# An antibody against bacterial elongation factor Ts

The site on bacterial elongation factor Ts poses a problem of mixed chemistry. Aromatic and aliphatic side chains lie beside small polar groups, while acids and bases alternate along nearby helices and loops. An antibody Fv must cover the greasy parts and meet each charge without crowding a neighbor of the wrong sign.

Target sequence: MAGITAAMVKELREMTGAGPLDCKKALEENDGDLQKAAEYLREKGIAKAQKKLGKGRTMNEGVVEVYQHFNKRLAVIVEVNCETDFVANTDQFQSFAKDVALHISSMRPHYVKREDVPADKLEYERNLQLRAEDLEGKPENIKEKIVEGRLDKWFKDIVLMEQEFLKDDSKTIAQLLEETVAAIGESVQISRFSVFALGEDDEDAGEEE

Starting heavy and light variable domains: VH: EVQLVESGGGLIQPGGSLRLSCAASGLYVDLFRIHWVRQAPGKGLEWVSVLDVEDDAYYADSVKGRFTISRNNSKNTLYLQMNSLRAEDTAIYYCARSQGKGEFSWGQGTLVTVSS VL: DIQMTQSPSSVSASVGDRVTITCRASQGIDDKVAWYQQKPGKAPQLLIYAGDDRASGVPPRFSGSGSGTDFTLTITSLQPEDFASYYCQQYKGGSALTFGGGTKVEIK

The predicted pose of the binder on its target:
């Protein structure tokens, strides 16, 4: 993820019309290749169009998928929604929900999407990163730039939608979801999840607000 | 804390068989991609095999058809069955996880010597 | 499979020297490179992951840089305990981990 510059993001923004964060993400996913990043945004735009077509429809159907490890010391519960009971009962939708549950079991995200990260937790992490010993003595503008890059890596570690998929690291969970929406023709959403691991402290899970 | 402990190495004649074990703690072997990596005496590191979370196995060309990777989830243990052993299979064998952001684990290795 | 070409194969250096080791991937691997230190008779020990992130307990004199295809490990002030072999490793490829050929850092 190193080497993505503001100039690269600006150029992709001008090429595609996408927002700055989407453009930065596209460049990061495509190793700074402007052409590949633009194709990435086009695929994402197709999934957004499908989601827009579903907008105004209730996504109250779906599954509550459970992964319980065979030794009963680890379990994950995740709610995955779609528009109709018909789609909820398809193998494709249920396979997606199972894949997400297994992924959460292994990759242990804390939040579904970046917007779910509380502002105070983000600012706590930012300030912690600014105080890192290896930044000591650097100019403030350089520190801020480095820390923004480290925060982006931190988001990709803790946010489910931004994690690389356990079974295929060429795509994120967000991309897997977009592929599923394209294939089944209904809006799909991962609403929430919980991880229960025997003997682990869940103090962070108890601080849901 | 993640620990990987290899065992089952030893001295074997060419054409023989051995089964290596990698006992894990601090992670579940069926939730991660765990690799076998070997190092011949005085040589560099060579990837041997991996078992993914869908139980698909992959092998280096040098061992394909002779080695089989597997696991026993209830014992939390990964295995490497090595058949038709050759002198060039002489190495220290490690099991390893190299994935994501800082989730890297290596065992201490087990020595396999293939010699007449 | 993604091939990793590591250079140099060996370097003779003195305590306090700056040592630079490079790896080139045969195709883009983003930042999915790790660097290991290995002492004789021991398992490899992780130094750097994700291109430039130091593993826990690794001194600041070790640093990684690069992205895409070209990567560098730098030791800014070589210490007696740093005489060892060093390996780069890619972990972006789907099924295989592949390693550079190694660099032996020896006392001059």
């Amino acid at each position: 993820m190193a080497g993505i510059t503001a100039a690269m993001v600006k150029e992709l923004r001008e090429m595609t019309g996408a927002g700055p964060l989407d453009c930065k993400k596209a460049l990061e996913e495509n190793d700074g290749d402007l052409q590949k990043a633009a194709e990435y945004l086009r695929e994402k735009g197709i999934a957004k169009a499908q989601k827009k077509l579903g907008k105004g429809r209730t996504m109250n159907e779906g599954v509550v998928e459970v992964y319980q490890h065979f030794n009963k010391r680890l379990a994950v519960i995740v709610e995955v929604n779609c528009e109709t009971d018909f789609v909820a009962n398809t193998d494709q939708f249920q396979s997606f929900a199972k894949d997400v549950a297994l992924h959460i079991s292994s990759m242990r995200p804390h939040y579904v999407k970046r917007e779910d990260v509380p502002a105070d937790k983000l600012e706590y992490e930012r300030n912690l990163q600014l105080r890192a010993e290896d930044l000591e003595g650097k100019p403030e503008n350089i520190k801020e730039k480095i820390v923004e890059g480290r925060l982006d890596k931190w988001f990709k570690d803790i946010v489910l939608m931004e994690q690389e998929f356990l079974k295929d690291d060429s795509k994120t969970i967000a991309q897997l979801l977009e592929e599923t929406v394209a294939a089944i023709g209904e809006s799909v959403q991962i609403s929430r999840f919980s991880v229960f691991a025997l003997g682990e402290d869940d103090e962070d899970a108890g601080e849901e607000e | 804390e993640v620990q990987l402990v290899e065992s089952g190495g030893g001295l074997i004649q060419p054409g023989g068989s051995l089964r290596l074990s990698c006992a894990a703690s601090g992670l579940y072997v069926d939730l991660f991609r765990i690799h076998w990596v070997r190092q011949a005496p005085g040589k560099g590191l060579e990837w041997v095999s991996v078992l993914d979370v869908e139980d698909d196995a992959y092998y280096a060309d040098s061992v394909k058809g002779r080695f089989t990777i597997s696991r026993n989830n209830s014992k939390n243990t990964l295995y490497l069955q090595m058949n038709s052993l050759r002198a060039e299979d002489t190495a220290i064998y490690y099991c390893a996880r190299s994935q994501g952001k800082g989730e890297f684990s290596w065992g201490q290795g087990t020595l396999v010597t293939v010699s007449s | 499979d993604i091939q990793m070409t590591q250079s140099p194969s060996s370097v003779s250096a003195s305590v306090g020297d700056r040592v630079t080791i490079t790896c080139r991937a045969s195709q883009g691997i983003d930042d999915k490179v790790a660097w290991y230190q290995q002492k004789p008779g021991k398992a490899p020990q992780l130094l750097i992951y994700a291109g430039d992130d130091r593993a826990s307990g690794v001194p600041p004199r070790f640093s990684g840089s690069g992205s895409g295809t070209d990567f560098t490990l730098t030791i800014t002030s070589l210490q007696p305990e740093d005489f060892a072999s060093y390996y780069c490793q890619q972990y972006k490829g789907g099924s295989a981990l592949t390693f550079g050929g190694g660099t032996k850092v020896e006392i001059k």

Numbering runs sequentially along each chain, not by an antibody convention. All structures and binding effects here are computed, and however plausible, none has been measured. Each round is compared with the parent sequence, the best design up to that point.

## Round 1: heavy Glu54Gln + light Arg54Tyr

Heavy Glu54Gln + light Arg54Tyr is predicted to impair binding severely. In the parent sequence, heavy Glu54 in CDR-H2 forms a salt bridge with target Lys167, and light Arg54 in CDR-L2 forms another with target Asp134. Both replacements are neutral, and the variant cannot be placed reliably on the target. Losing two ion pairs is a likely cause, though their shares are unknown.

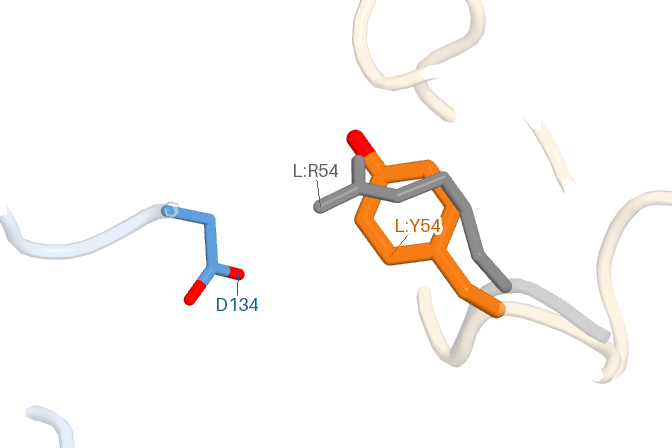
Light Arg54Tyr near target Asp134, overlaid on the parent pose, with the old side chain gray, the new one orange and target residues blue. Only one of the repeated predictions is pictured each time, with dashes for its possible hydrogen bonds; the text counts only contacts that most of the models share.

## Round 2: heavy Leu31Gly + Val53Gln

Heavy Leu31Gly + Val53Gln is far inferior by the score. Leu31 in CDR-H1 lies against target Tyr67 and His69, and its backbone hydrogen-bonds to target Ser106. Val53 in CDR-H2 rests on target Leu166. Glycine removes one hydrophobic side chain and glutamine makes the other polar, which may explain why no dependable pose emerges.

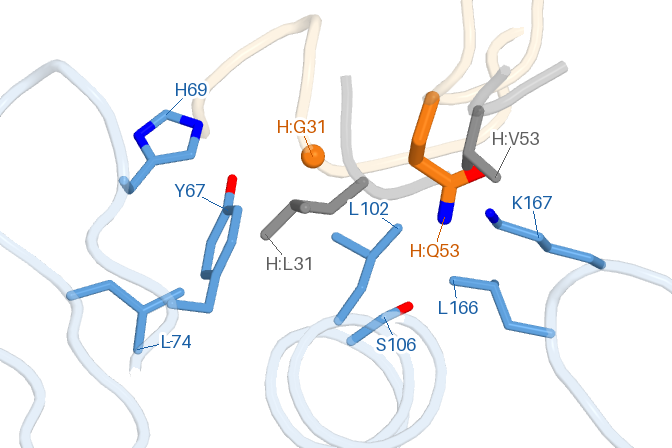
Heavy Leu31Gly + Val53Gln, overlaid on the parent pose, near target Tyr67, His69, Ser106 and Leu166.

## Round 3: heavy Phe32His + Glu103Arg

With heavy Phe32His + Glu103Arg, the design is more likely to bind, by the model. Phe32 in CDR-H1 only grazes target Ser106, whereas histidine sits against it and makes a hydrogen bond. In CDR-H3, Glu103 has no lasting partner, but arginine pairs with Asp157 on a target helix. The pose also shifts, so the gain cannot be assigned to either contact. Both changes enter the parent sequence.

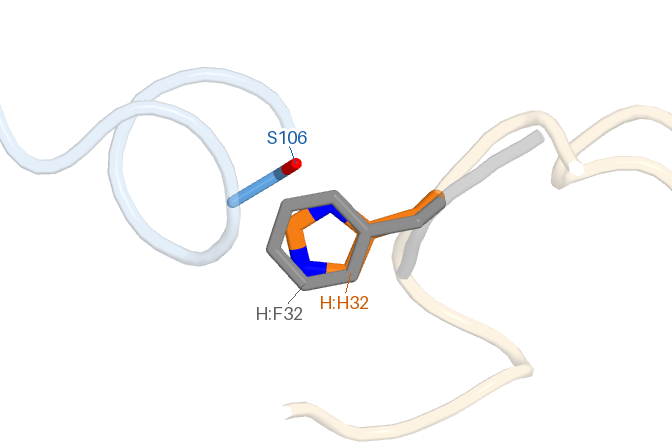
Heavy Phe32His beside target Ser106.

## Round 4: light Gly94Ser

Light Gly94Ser is predicted to be tolerated, without benefit. This CDR-L3 position just brushes target Asp169 with either residue, and the added hydroxyl finds no hydrogen bond across the interface. Glycine stays.

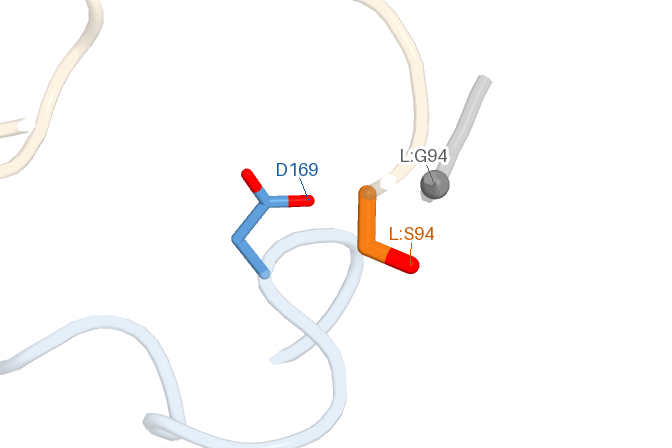
Light Gly94Ser near target Asp169.

## Round 5: light Tyr91Arg

The model predicts that light Tyr91Arg improves binding. Tyr91 in CDR-L3 hardly reaches target Asp169, while arginine forms salt bridges with both Glu164 and Asp169 of that target loop. Its broad, positive guanidinium group suits a pair of carboxylates, and this apparently outweighs the accompanying loss of heavy His32's contacts with target Ser106. Arg91 is carried forward.

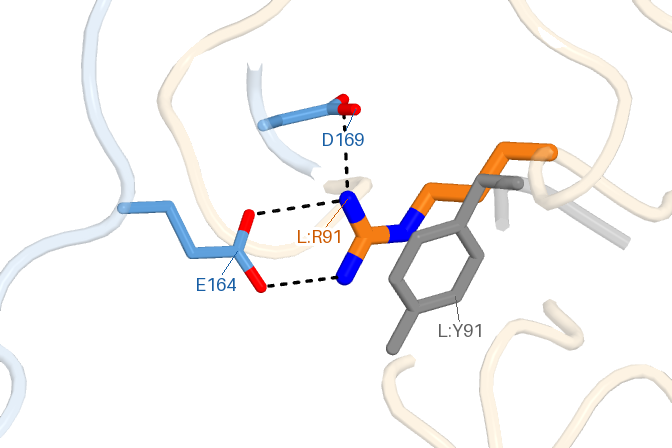
Light Tyr91Arg with target Glu164 and Asp169.

## Round 6: heavy Arg103Lys + light Arg91Asp

Heavy Arg103Lys + light Arg91Asp is predicted to be very damaging. Light Asp91 gives up both salt bridges and puts a negative charge near target Asp169. Heavy Lys103, though still positive, does not keep arginine's bridge to target Asp157. Heavy Lys101 loses that partner too, and heavy Val53 leaves target Lys167, although heavy His32 regains target Ser106. Charge reversal is the obvious suspect, but it is not tested alone.

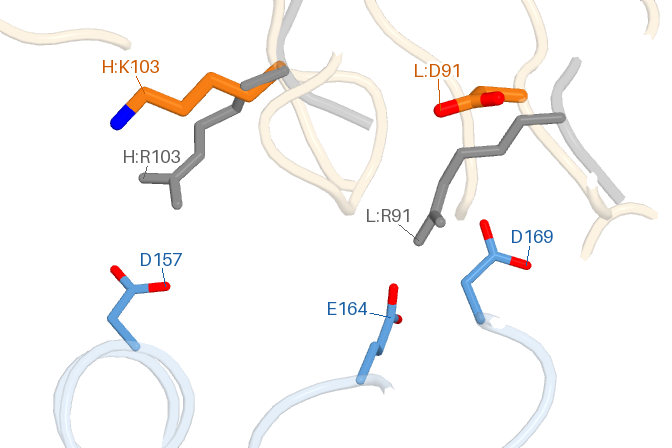
Light Arg91Asp + heavy Arg103Lys with target Asp157, Glu164 and Asp169.

## Round 7: heavy Tyr28Arg + light Arg54Lys

Heavy Tyr28Arg + light Arg54Lys leaves the design much less likely to bind, by the model. The ring of Tyr28 in CDR-H1 covers target His69, Asn71 and Leu74, a patch that a flexible cation probably fits poorly. Light Arg54 bridges to target Asp134 despite the nearby positive charge of target Arg150, and lysine keeps that charge with a shorter reach. Without a trustworthy pose, the fate of each contact is unknown.

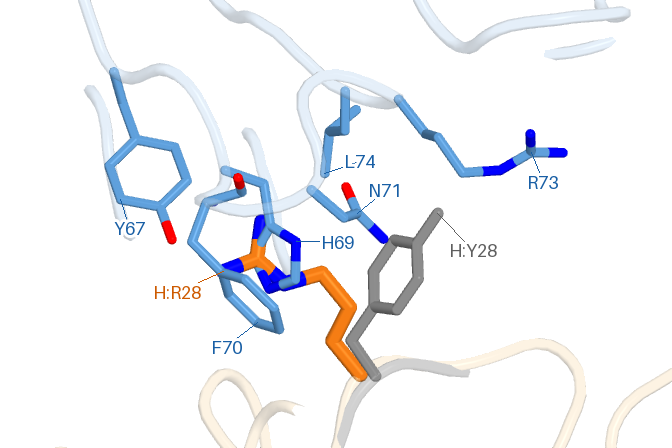
Heavy Tyr28Arg, overlaid on the parent pose, near target His69, Asn71 and Leu74.

## Round 8: heavy Asp30Phe

By the score, heavy Asp30Phe is greatly inferior. Asp30 in CDR-H1 touches target His69 and hydrogen-bonds to it. Phenylalanine is bulkier and cannot make that bond, and the model no longer settles on a pose. This single change suggests that the position needs small size, polarity or both.

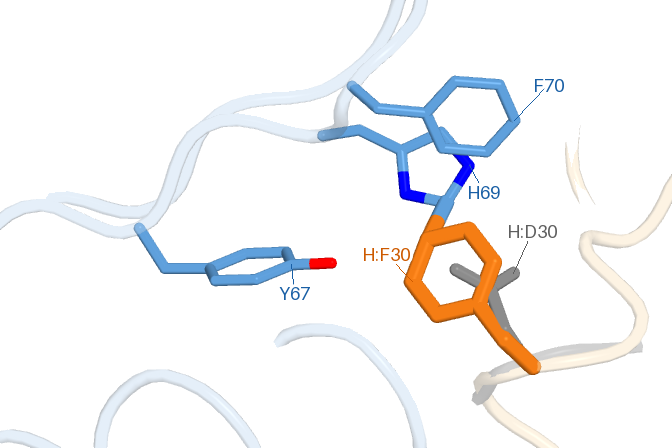
Heavy Asp30Phe near target Tyr67, His69 and Phe70.

## Round 9: heavy Lys101Arg

Heavy Lys101Arg is predicted to be advantageous. Lys101 in CDR-H3 lies against target Asp157 and forms a salt bridge with it. Arginine keeps the bridge and leans on target Lys156. Heavy His32 recovers its contacts with target Ser106, while heavy Arg103 lets go of Asp157. The longer side chain may serve this helix better by combining charge pairing with packing. Arg101 joins the parent sequence.

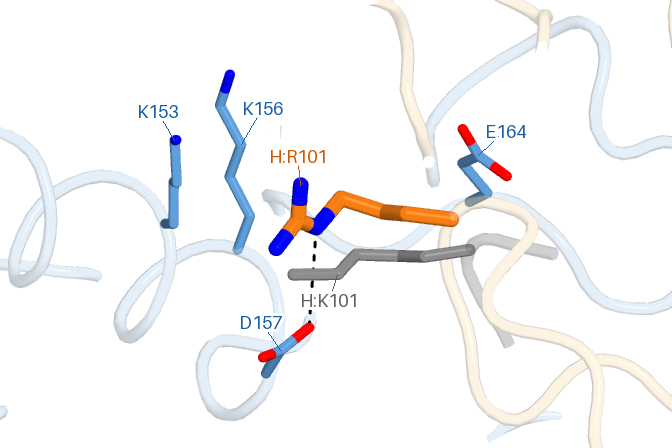
Heavy Lys101Arg with target Lys153, Lys156 and Asp157.

## Round 10: light Gly94Ser

Repeated in the updated parent sequence, light Gly94Ser again scores about level. Glycine's faint touch on target Asp169 gives way to no persistent contact, which suggests that the position contributes little. Glycine is retained.

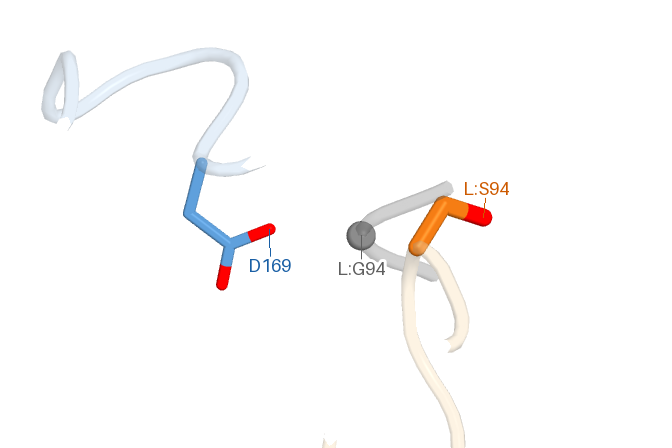
Light Gly94Ser and target Asp169.

## Round 11: heavy Arg33Lys + Arg97Val

The variant with heavy Arg33Lys + Arg97Val is superior by the score. Arg33 in CDR-H1 skims target Leu166 and Lys167, and lysine skims Leu166 and Asp169. Arg97 in CDR-H3 has only a glancing contact with target Glu208, and valine has no steady one. These marginal contacts do not explain the gain. Both changes are kept.

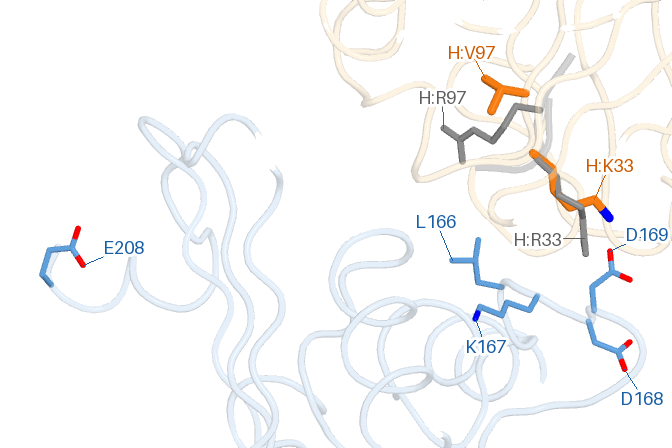
Heavy Arg33Lys + Arg97Val with target Leu166, Lys167, Asp169 and Glu208.

## Round 12: heavy Gly100Ile

Heavy Gly100Ile leaves predicted binding essentially unchanged. Glycine in CDR-H3 scarcely meets target Met107, whereas isoleucine packs against Met107, Asp157 and Gln163. On the heavy chain, Asp30 gains packing on target His69, Arg101 reaches target Lys153 and Arg103 bridges to Asp157 again. However, His32 loses its hydrogen bond to target Ser106 and Val53 leaves target Lys167. Gains and losses may cancel, and isoleucine is not adopted.

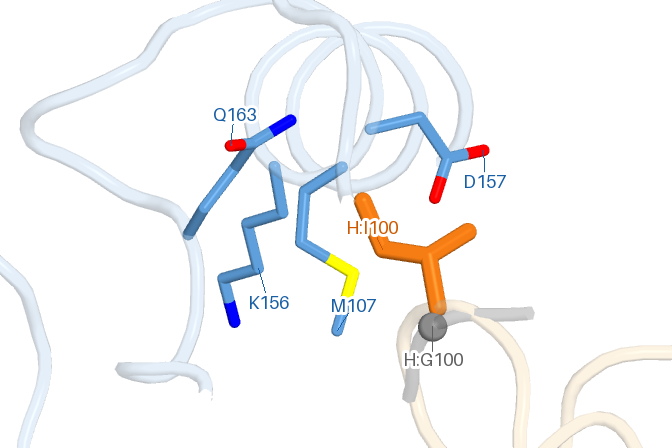
Heavy Gly100Ile among target Met107, Asp157 and Gln163.

## Round 13: heavy Leu31Ala + Glu54Leu

A large impairment of binding is predicted for heavy Leu31Ala + Glu54Leu. Alanine preserves the backbone hydrogen bond to target Ser106 but gives up leucine's packing on target Tyr67, His69, Ser105 and Ser106. Leu54 still lies against target Lys167 but cannot pair with its charge. Heavy His32 also loses its bond to Ser106. Each position keeps only part of its role, and either loss could be responsible.

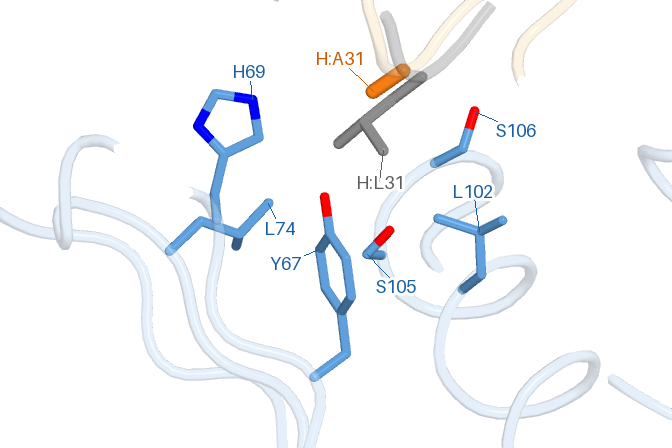
Heavy Leu31Ala near target Tyr67, His69, Ser105 and Ser106.

## Round 14: heavy Leu31Tyr + light Lys32Leu

Together, heavy Leu31Tyr + light Lys32Leu are predicted to be highly damaging. Tyrosine abandons leucine's contacts, including the backbone bond, and meets target Leu102 and Lys167 instead, perhaps because the ring does not fit the original space. In CDR-L1, light Lys32 hydrogen-bonds to the backbone of target Asp169, while leucine makes no stable contact. Heavy Tyr28 also loses its packing on target Leu74, and heavy His32 its packing on Ser106.

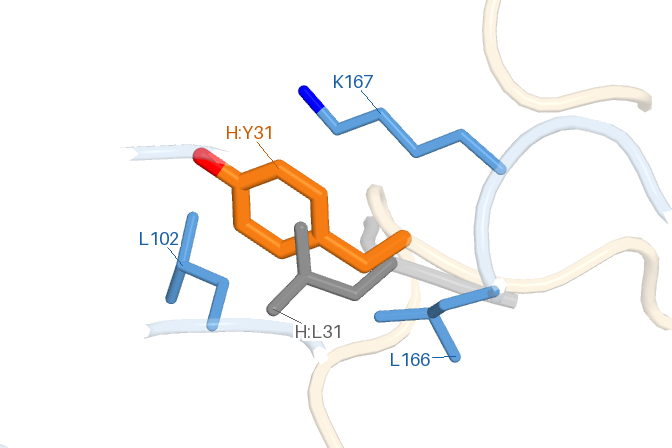
Heavy Leu31Tyr near target Leu102, Leu166 and Lys167, with the old binder overlaid on the new pose.

## Round 15: heavy His32Phe + Glu54Asp

The model finds heavy His32Phe + Glu54Asp about as likely to bind as the parent sequence. Phenylalanine rests on target Ser106 without histidine's hydrogen bond, and heavy Asp30 gains packing on target His69. Aspartate keeps both the packing and the salt bridge with target Lys167, suggesting that charge matters more than length here. Neither change is kept.

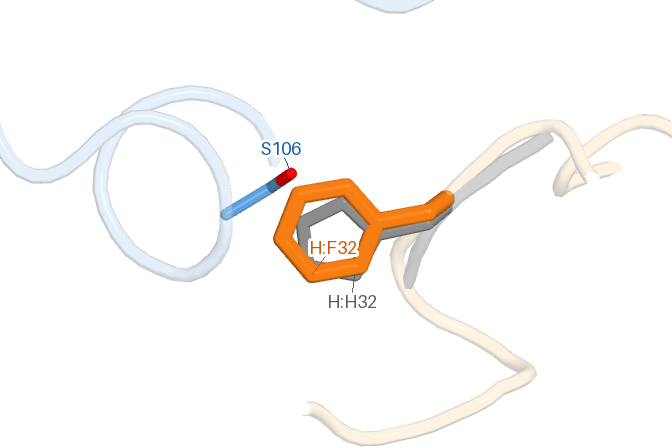
Heavy His32Phe next to target Ser106.

## Round 16: heavy His32Phe

On its own, heavy His32Phe is predicted to be neutral. Either ring lies against target Ser106, so the hydrogen bond appears dispensable in this background. That hints that Glu103Arg or the shifted pose mattered more in round 3, although the surrounding sequence has since changed. Histidine remains.

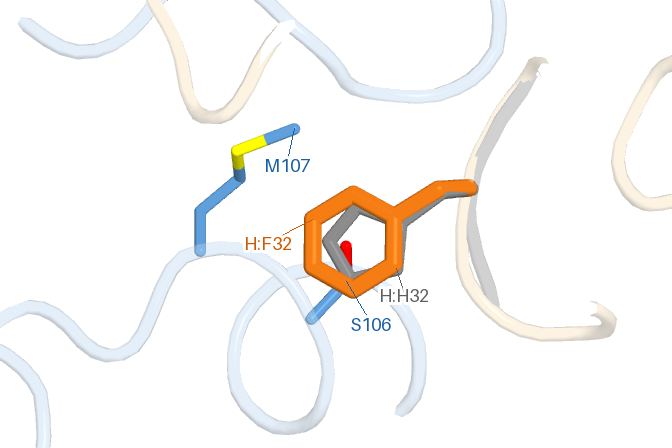
Heavy His32Phe with target Ser106 and Met107.

## The resulting design

The best design is the parent sequence from round 11, carrying heavy Phe32His + Arg33Lys + Arg97Val + Lys101Arg + Glu103Arg and light Tyr91Arg. It is far superior to the start by the score, and its interface is predicted with confidence.

Final sequences: VH: EVQLVESGGGLIQPGGSLRLSCAASGLYVDLHKIHWVRQAPGKGLEWVSVLDVEDDAYYADSVKGRFTISRNNSKNTLYLQMNSLRAEDTAIYYCAVSQGRGRFSWGQGTLVTVSS VL: DIQMTQSPSSVSASVGDRVTITCRASQGIDDKVAWYQQKPGKAPQLLIYAGDDRASGVPPRFSGSGSGTDFTLTITSLQPEDFASYYCQQRKGGSALTFGGGTKVEIK

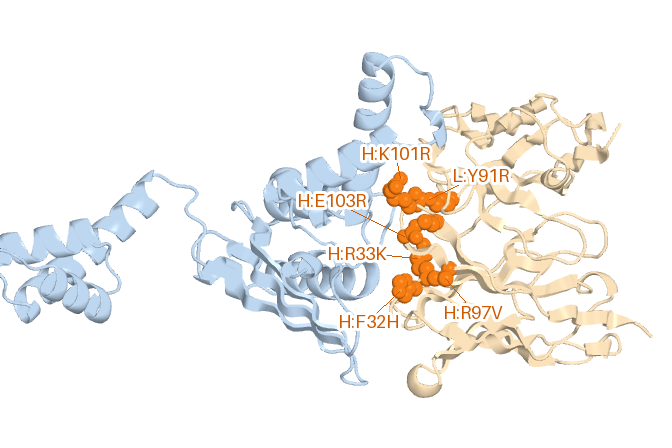
The whole final complex, with the target pale blue, the binder pale orange and side chains that differ from the start as orange spheres.

## What this target asks of a binder

The predictions favor arginine opposite the target's acids: light Arg91 against Glu164 and Asp169, and heavy Arg101 against Asp157, each supported by a single change. They also favor keeping an acid of either length at heavy 54 for target Lys167, light Arg54 for target Asp134 and light Lys32 for the backbone of target Asp169, though these were altered only in pairs. Light Asp52 pairs with target Lys153 but is untested.

Around target Tyr67, His69, Leu74 and Ser106, the model favors an aromatic ring at heavy 28, a small polar residue at heavy 30 and a medium aliphatic one at heavy 31, with heavy Val53 covering target Leu166 nearby. Of these, only position 30 was varied alone. Heavy 32 accepts either ring tried, and extra bulk at heavy 100 or light 94 brings no predicted gain.

The predictions argue against an acid facing the Glu164 and Asp169 pair, against neutralizing established salt bridges, against a large hydrophobe at heavy 30, and against shrinking or enlarging heavy Leu31.